# A nanobody against the helical face of KstR2

The site on KstR2, an HTH-type transcriptional repressor from Pirellulaceae, posed a mixed chemical problem. Its helices carried nonpolar side chains and exposed glycines among glutamates and glutamines. A binder had to cover the nonpolar surface without leaving the neighboring charges and amides short of partners.

Target sequence: MAPTPPSQSPETNTRILDAVMQLILQGGLPAVTLSAVCRQAGISKGGLMHHFPSKESLVEAFLQRSVGDYLGAVEEVAERHEEGTGQRAKAILELFLGQSETGDCDDCAAVMVALLQGGGDEASVDEVTQTLFQWMRGDGLSAELAELIVVTLDGIWLQSLIATADTIAARKQRIQNKLNQFIDREFSMNHRRTPSSKGQV

Starting nanobody (VHH): QVQLVESGGGLVQAGGSLRLSCVVSGSTFDTLWNGWYRQAPGKQRELVAAIIGDGYTLYVDSVKGRFTISKDNAKKTVYLQMNSLKPEDTADYFCNLVGYSSESGNVWGQGTQVTVSS

A model of the two together, with the target as the first chain:
Amino acid sequence: MAPTPPSQSPETNTRILDAVMQLILQGGLPAVTLSAVCRQAGISKGGLMHHFPSKESLVEAFLQRSVGDYLGAVEEVAERHEEGTGQRAKAILELFLGQSETGDCDDCAAVMVALLQGGGDEASVDEVTQTLFQWMRGDGLSAELAELIVVTLDGIWLQSLIATADTIAARKQRIQNKLNQFIDREFSMNHRRTPSSKGQV
Amino acid sequence: QVQLVESGGGLVQAGGSLRLSCVVSGSTFDTLWNGWYRQAPGKQRELVAAIIGDGYTLYVDSVKGRFTISKDNAKKTVYLQMNSLKPEDTADYFCNLVGYSSESGNVWGQGTQVTVSS
């Protein structure tokens, strides 16, 4: 059924959280005020307060959306790779290091700024890291390479706030190429070593 | 060891509803990711909906507004409520759990078939 729209439109929530993102990019976490979000999103204060009664709830909702959208995108991209090839690791590299024609780096930058300025819960960052790690491990990637990928993503994420766009783009390309080589080599060697012996306790 | 058992699939007419259940057995229900995926014949498995930790839910565009994912920690169960079903929702549906420990790291169920007739 295409029911009557709910009392709170998904498009309205998208506009609100996009406004939070833009305000963080423009002036950091201090720029996120209920009044500023209302102006940026074109929503009344009463309408905003009904959904998001505080700055903290706005920032948390933005962070949760950003995390969820990123993890969902990893799964979508992984569907384009053949299973048994390190598909989630490849998807993670494609999304984080690959070239983008849209502002997907804006979400990453706003999230980093919000977290550095004390927004959100540190446990949320750890949950994302562990999910990515466990996904890559579940695909058969070694723990060592999975850790290398995670630490590399963190490093590039931090550098994107301070280095020039051209410098970061070139660095991302070189690192993506090298890490993809490591993934491919690992799966050509390790994936073919399916043990035929009985398991050990 | 952690095991997942899906149930609730079956045959339903277009416009109908089904609720899938995924019961988690084993020593823990510490989860980072609880996902429902589906695979139609001849297609790759695709994400349908997920819960990250205990909070954020996400849905692919084709099911937004029609499907709702939820979980009950006390019953160690993840649900997918599927409303306004369409023939294109026909697929095998799989539950996935990603947890904190090596025992519950990345676990899949065996699937439950959903068929939506026109």
């Amino acid at each position: 059924m295409a029911p009557t729209p709910p009392s709170q439109s998904p498009e309205t929530n998208t506009r609100i959280l996009d406004a939070v993102m833009q305000l963080i990019l423009q002036g950091g976490l201090p720029a996120v005020t209920l009044s500023a979000v209302c102006r940026q999103a074109g929503i009344s204060k009463g309408g905003l307060m009904h959904h998001f009664p505080s700055k903290e709830s706005l920032v948390e909702a933005f962070l949760q959306r950003s995390v969820g959208d990123y993890l969902g995108a990893v799964e979508e991209v992984a569907e384009r790779h053949e299973e048994g090839t390190g598909q989630r690791a490849k998807a993670i590299l494609e999304l984080f290091l690959g070239q983008s024609e849209t502002g997907d780096c804006d979400d990453c930058a706003a999230v980093m700024v919000a977290l550095l300025q004390g927004g959100g819960d540190e446990a949320s960052v750890d949950e994302v890291t562990q999910t990515l790690f466990q996904w890559m491990r579940g695909d058969g990637l070694s723990a060592e390479l999975a850790e290398l990928i995670v630490v590399t993503l963190d490093g590039i994420w931090l550098q994107s706030l301070i280095a020039t766009a051209d410098t970061i783009a070139a660095r991302k390309q070189r690192i993506q190429n090298k890490l993809n080589q490591f993934i491919d080599r690992e799966f050509s060697m390790n994936h073919r070593r399916t043990p035929s012996s009985k398991g050990q306790v | 060891q952690v095991q997942l058992v899906e149930s609730g699939g079956g045959l339903v007419q277009a416009g109908g509803s089904l609720r899938l259940s995924c019961v988690v057995s084993g020593s823990t229900f510490d989860t980072l990711w609880n996902g429902w995926y589906r695979q139609a014949p001849g297609k790759q498995r695709e994400l349908v909906a997920a819960i990250i930790g205990d909070g954020y839910t996400l849905y692919v565009d084709s099911v937004k507004g029609r499907f709702t994912i939820s979980k009950d920690n006390a019953k160690k169960t993840v649900y997918l409520q599927m409303n306004s079903l369409k023939p294109e929702d026909t697929a095998d549906y799989f539950c996935n759990l990603v947890g904190y420990s090596s025992e519950s790291g990345n676990v899949w169920g065996q699937g439950t078939q959903v068929t939506v007739s026109s």

All structures and binding effects described here were computed, and none was measured. Residues are numbered sequentially along each chain, without an antibody numbering scheme.

In the starting model, the binder's CDR1 and CDR2 lay across target residues from Gln64 to Glu75 and from Glu127 to Trp135. Its framework met the target's Glu75 and Glu79, while CDR3 reached Gln134 and Gly138. Every mutation was made in the binder, and each mutant was compared with the current lead, initially the starting design.

## The CDR1 and CDR2 face

Within the binder, the p.Trp33Tyr/p.Ile52Ala change greatly decreased predicted affinity for the target. Trp33 in CDR1 had rested against the target's Leu71, Glu75, Thr131 and Trp135, and Ile52 in CDR2 had also met Leu71. The mutant could not be placed reliably. Both replacements were smaller and may have uncovered the patch around Leu71, but their effects could not be separated.

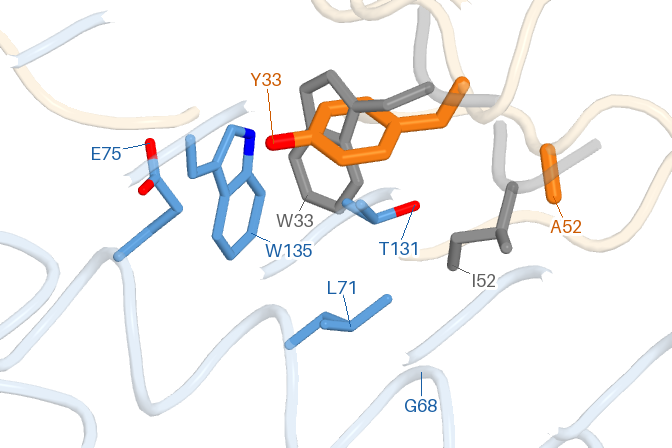
Close-up of p.Trp33Tyr/p.Ile52Ala laid onto the earlier pose near Leu71, Glu75, Thr131 and Trp135, with old side chains gray, new ones orange and target residues blue. In every panel, a dashed line is a polar contact in that particular model; only those that persist from model to model count as bonds in the text.

With p.Tyr56Ser, modelled affinity worsened sharply. The CDR2 tyrosine had lain along the target's Gln64, Arg65 and Gly68, and no dependable pose emerged without it. A helical glycine leaves a flat spot that suits a ring. Serine kept a hydroxyl but probably lacked the reach and area to cover that spot.

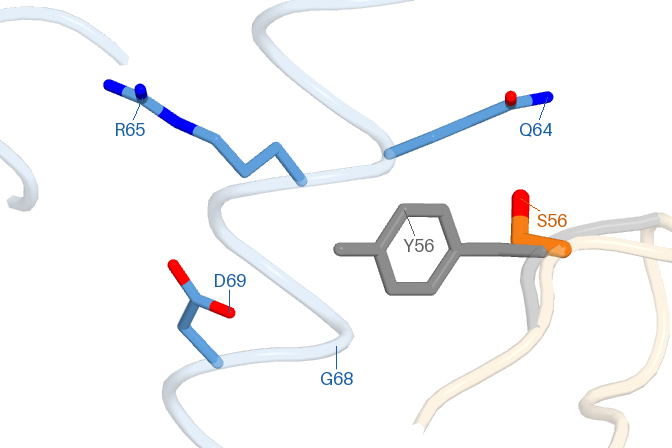
The p.Tyr56Ser mutation laid onto the earlier pose, with target Gln64, Arg65, Gly68 and Asp69.

The p.Tyr56Gln/p.Tyr100Ala mutant's predicted engagement with the target faded markedly. It gave up the same ring, along with a CDR3 tyrosine that had only grazed the target's Glu127 and Gln134, and its placement was uncertain. Position 56 was the likelier cause, given its fuller contact, although a cost at position 100 could not be excluded.

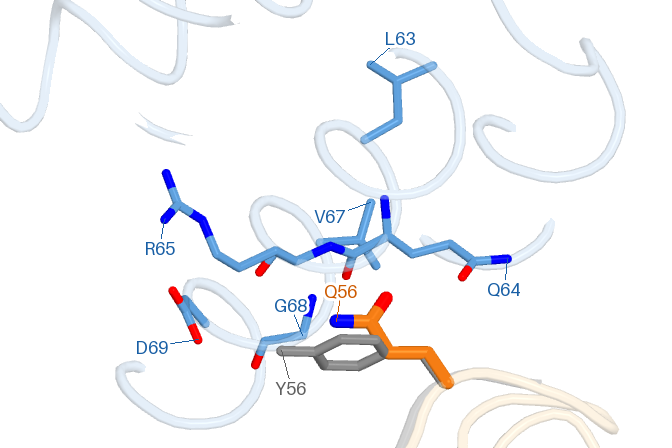
The p.Tyr56Gln mutation laid onto the earlier pose, near target Gln64, Arg65, Gly68 and Asp69.

## The CDR3 edge and the central patch

The p.Gly105Ser mutant was probably a worse binder, according to the prediction. Gly105 in CDR3 had only brushed the target's Gln134, yet the serine version had no well-defined pose. So faint a contact did not explain the loss. Glycine allows backbone angles that other residues resist, and the loop may have relied on them.

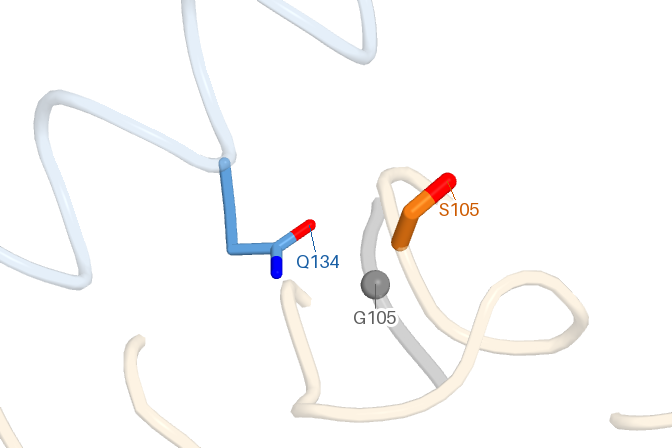
The p.Gly105Ser mutation beside target Gln134.

The pair p.Leu32Ile/p.Tyr56Ser gave a much worse binder in the model. Leu32 in CDR1 had leaned on the target's Glu127 and Gln130, Tyr56 had covered the stretch around Gly68, and the mutant's contacts could not be established. Because p.Tyr56Ser had already caused a large drop alone, this said little about isoleucine at position 32.

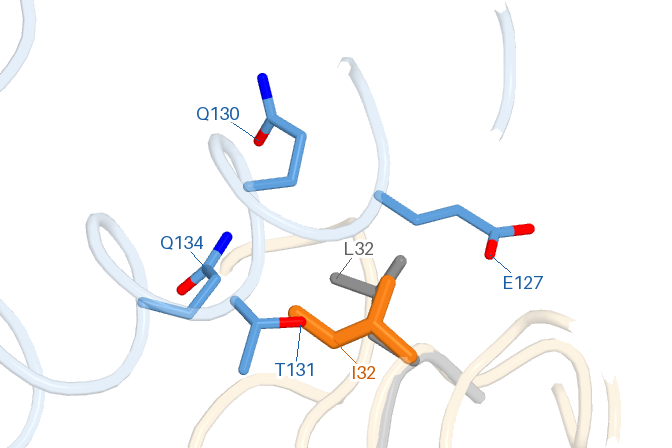
The p.Leu32Ile mutation laid onto the earlier pose, with target Glu127, Gln130, Thr131 and Gln134.

The p.Gly105Val change decreased the binder's computed affinity. The glycine's light touch on the target's Gln134 again gave way to an unresolved pose. Valine is nonpolar and branched while serine is small and polar, so their shared result pointed to the loss of glycine more than to either side chain's chemistry.

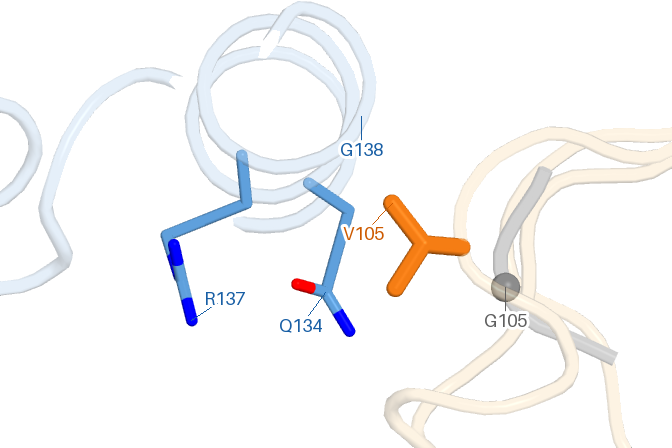
The p.Gly105Val mutation with target Gln134, Arg137 and Gly138.

Predicted affinity worsened greatly with p.Leu58Glu. Leu58 in CDR2 had sat against the target's Gly68, and the glutamate mutant found no convincing placement. A glycine surface offers little to compensate a carboxylate for losing water, and the target's adjacent Asp69 may have added repulsion.

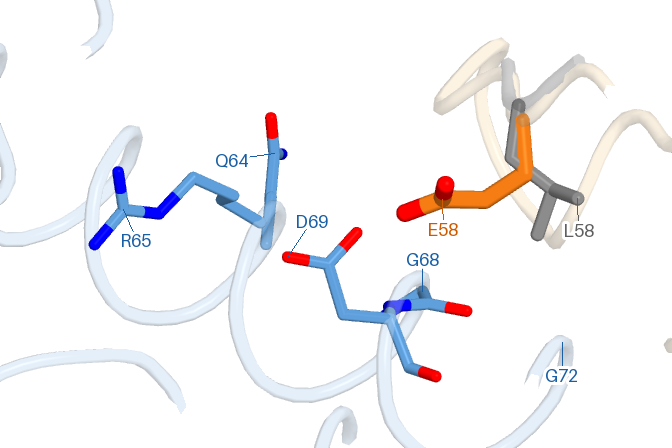
The p.Leu58Glu mutation laid onto the earlier pose, near target Arg65, Gly68, Asp69 and Gly72.

For p.Trp33Ile, modelled engagement fell steeply. The indole had spanned both helices, from the target's Leu71 and Glu75 to Thr131 and Trp135, whereas the isoleucine mutant could not be positioned with confidence. This single mutation suggested that hydrophobicity alone was insufficient and that the site needed a broad, flat side chain.

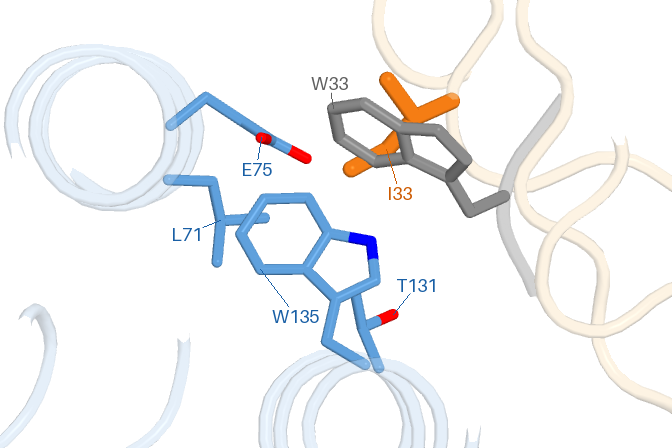
The p.Trp33Ile mutation among target Leu71, Glu75, Thr131 and Trp135.

The calculation marked p.Tyr56Gln/p.Ser101Ile as probably a far worse binder. Ser101 in CDR3 had been at the fringe of the target's Gln134, while Tyr56 had made solid contact with Gln64, Arg65 and Gly68. No reliable complex resulted. Both mutants with glutamine at position 56 had dropped heavily, consistent with a need for the ring, but the effect of Ile101 remained unknown.

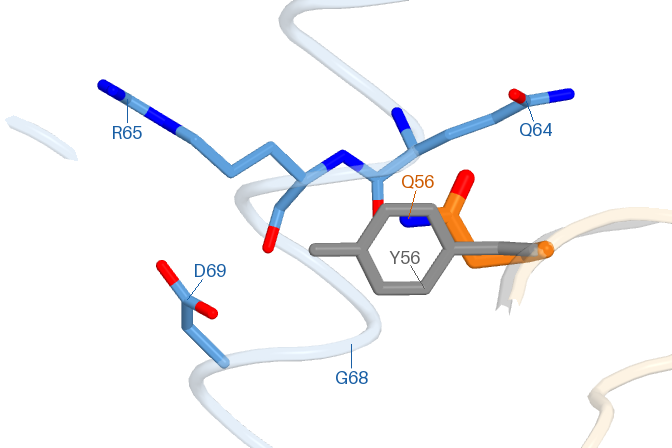
The p.Tyr56Gln mutation laid onto the earlier pose, with target Gln64, Arg65, Gly68 and Asp69.

The p.Gly105Gln mutation made a worse binder by prediction. Glutamine could in principle have hydrogen-bonded to the target's Gln134, which the glycine had skimmed, but the model settled on no clear arrangement. With small, branched and long replacements all faring alike, a backbone or space constraint seemed the simplest reading.

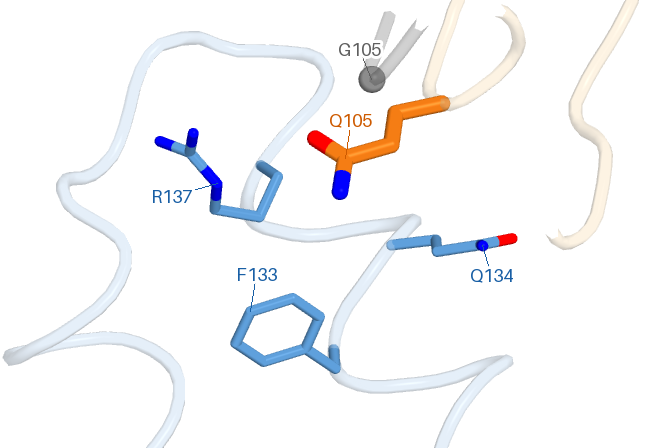
The p.Gly105Gln mutation near target Phe133, Gln134 and Arg137.

## The CDR loops along both helices

Within CDR3, the p.Ser102Asp change increased predicted affinity. Ser102 had made no lasting contact with the target, whereas the aspartate came lightly against Gln134 and Arg137. A negative charge near the arginine may have helped, although no salt bridge was seen and such weak contacts explained the gain only in part. This mutant became the current lead, and Asp102 was carried forward.

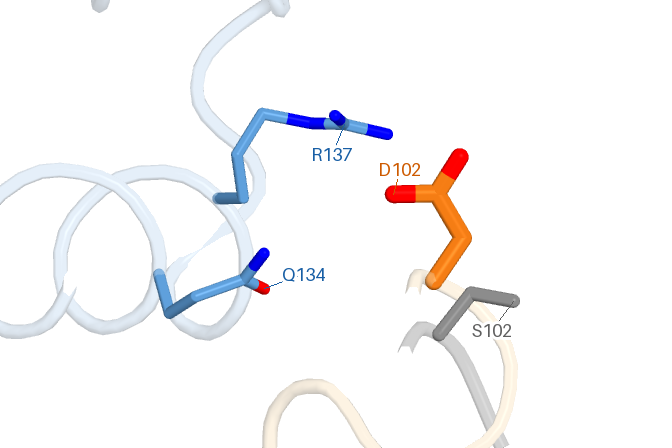
The p.Ser102Asp mutation with target Gln134 and Arg137.

Computed affinity worsened heavily on introducing p.Ile52Thr. Ile52 had been in contact with the target's Leu71, and the threonine mutant lacked a trustworthy pose. Threonine kept the branched shape but was shorter and carried a hydroxyl, which probably made it a poor partner for that nonpolar surface.

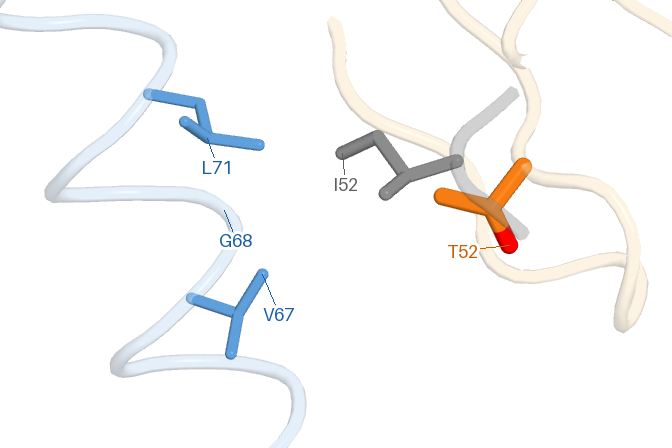
The p.Ile52Thr mutation laid onto the earlier pose, with target Val67, Gly68 and Leu71.

The p.Trp33Tyr/p.Tyr56Ser mutant's engagement was expected to fade greatly. In the current lead, Trp33 still covered the target's patch around Leu71 and Trp135, while Tyr56 lay against Gln64 and hydrogen-bonded to Glu60. The mutant's binding mode was left undetermined. Serine at position 56 had been very costly alone in the starting design, so tyrosine at position 33 could not be judged separately.

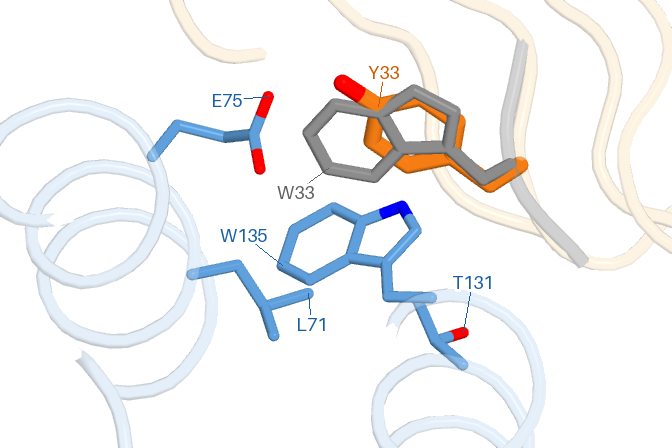
The p.Trp33Tyr mutation laid onto the earlier pose, with target Leu71, Glu75, Thr131 and Trp135.

The calculation marked p.Leu32His/p.Tyr100Arg as probably a far better binder. Leu32 had rested on the target's Glu127 and Gln130. His32 retained Glu127, met Val128 and formed a hydrogen bond to Thr131. Tyr100 had only glanced off Glu127 and Gln134, whereas Arg100 lay against Glu127 and made a salt bridge with it. Both residues thus appeared to supply polar partners that this helix had lacked, though neither was tested alone.

Elsewhere, the binder's Gln44 gained a hydrogen bond to the backbone of target Glu83, Leu58 reached target Gly72, and Asp102 hydrogen-bonded to target Gln130. These additions suggested that the whole interface had settled differently. The mutant became the current lead, carrying His32, Arg100 and Asp102.

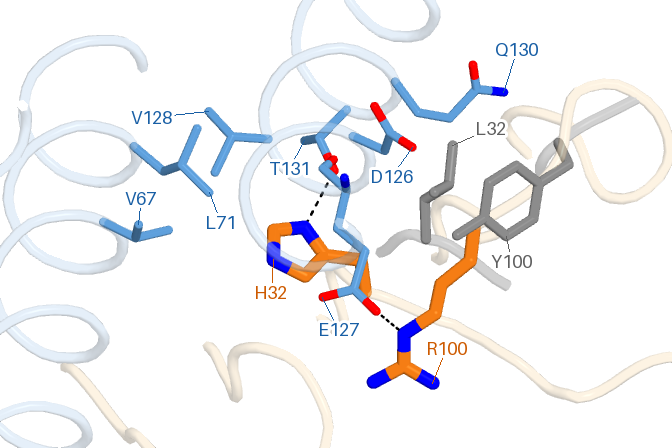
The p.Leu32His/p.Tyr100Arg mutations near target Glu127, Val128, Gln130 and Thr131.

## The surfaces around target Gly68 and Gln130

The p.Ile52Arg mutation produced a much worse binder in the model. In the current lead, Ile52 sat against the target's Gly68, and with arginine no credible pose was found. A long, charged side chain was probably hard to fit so close to the helix. Together with the threonine result, this suggested a preference for compact nonpolar bulk.

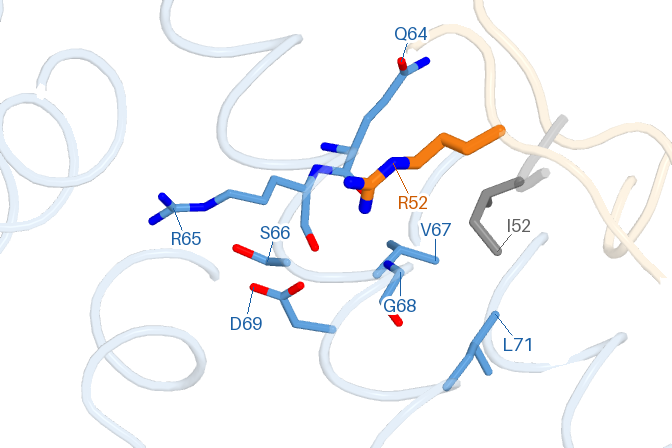
The p.Ile52Arg mutation laid onto the earlier pose, near target Gln64, Val67, Gly68, Asp69 and Leu71.

The p.His32Ile/p.Leu58Glu change greatly decreased predicted affinity. His32 had contacted the target's Glu127 and Val128 and hydrogen-bonded to Thr131, a bond that an isoleucine side chain cannot make. Leu58 had covered the target's Gly68 and Gly72. The mutant's orientation was uncertain, and since p.Leu58Glu had caused a large loss alone in the starting design, the share due to position 32 was unclear.

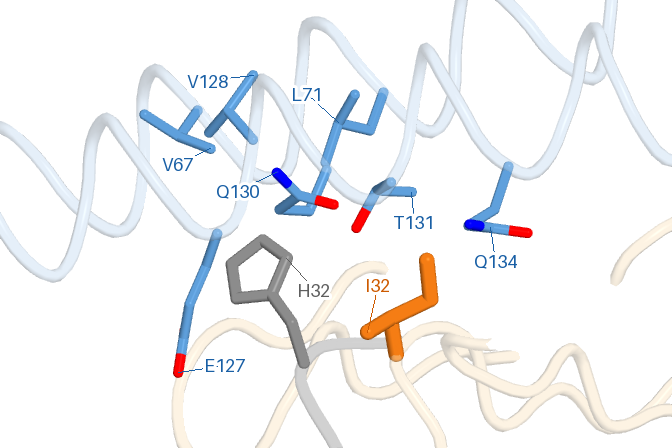
The p.His32Ile mutation near target Glu127, Val128, Gln130 and Thr131.

With p.Gly99His, modelled affinity worsened sharply. Both the CDR3 glycine and the histidine made only marginal contact with the target's Gln130, so the contacts did not account for the result. The added side chain may have disturbed the loop immediately before the binder's Arg100.

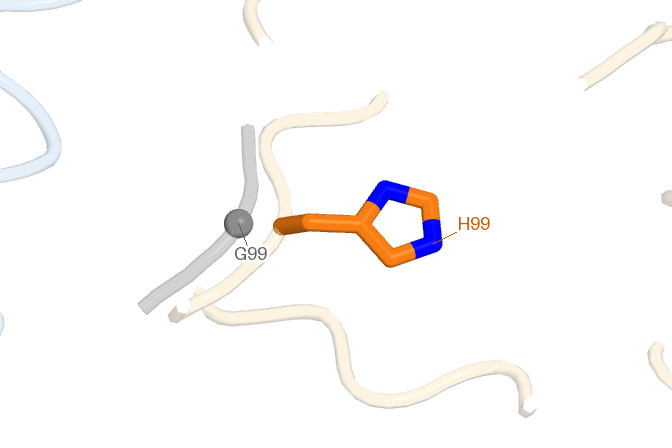
The p.Gly99His mutation, with no target residue close enough to be drawn.

The p.Gly99Pro/p.Gly105Met mutant's predicted engagement dropped steeply. The two glycines had lain at the margins of the target's Gln130 and Gln134, respectively, and the mutant could not be docked with any certainty. Proline restricts the backbone and methionine adds bulk, so either could have reshaped CDR3. Both positions had already shown losses when mutated singly.

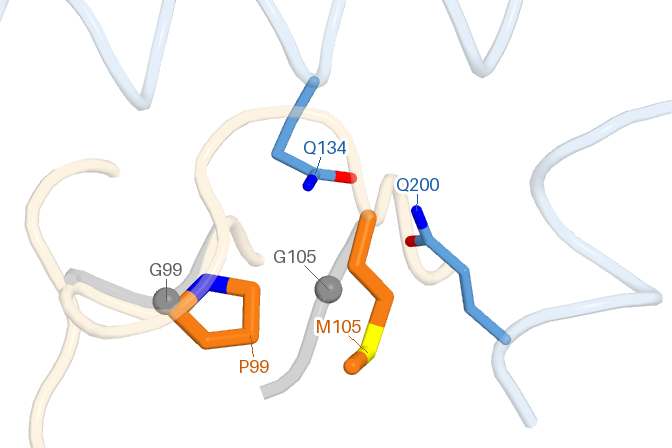
The p.Gly99Pro/p.Gly105Met mutations laid onto the earlier pose, with target Gln134 and Gln200.

## What the target wants from a binder

The best design overall was p.Leu32His/p.Tyr100Arg/p.Ser102Asp. It was predicted to bind far better than the starting nanobody, with moderate confidence in its modelled interface.

Final sequence: QVQLVESGGGLVQAGGSLRLSCVVSGSTFDTHWNGWYRQAPGKQRELVAAIIGDGYTLYVDSVKGRFTISKDNAKKTVYLQMNSLKPEDTADYFCNLVGRSDESGNVWGQGTQVTVSS

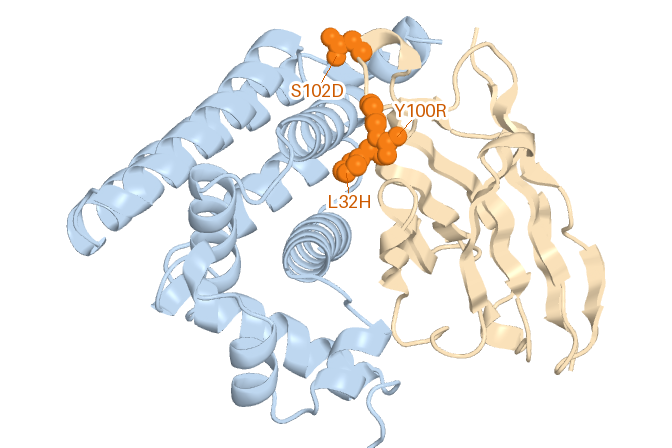
The whole final complex, with the target pale blue, the binder pale orange and side chains that differ from the start shown as orange spheres.

The predictions favored a center of aromatic and nonpolar binder residues. Position 33 wanted a broad ring, with tryptophan covering the target's Leu71, Glu75 and Trp135. Position 56 wanted tyrosine, which in the final model lay along the target's Gln64, Arg65 and Gly68 and hydrogen-bonded to Asp69. Medium-sized aliphatic side chains suited the target's glycines, with Ile52 at Gly68 and Leu58 at Gly68 and Gly72.

On the other helix, the predictions favored matched polar groups. The binder's His32 bonded to Thr131 and its Arg100 paired with Glu127, a combination supported only as a pair. Asp102 and the backbone of Ser101 both bonded to the target's Gln130.

In the framework, the binder's Tyr37 hydrogen-bonded to target Glu75, the Leu47 backbone to Glu79, and Gln44 to the backbone of Glu79 and Glu83. These positions were never varied, so their preferences remained unknown. The same was true of the binder's Glu46, which sat near the like charge of target Glu79.

The predictions argued against shrinking the binder's rings at positions 33 and 56, placing polar or charged groups at position 52, and putting an acid at position 58. They also favored keeping Gly99 and Gly105, where every replacement tried was accompanied by a loss even though the glycines themselves hardly met the target.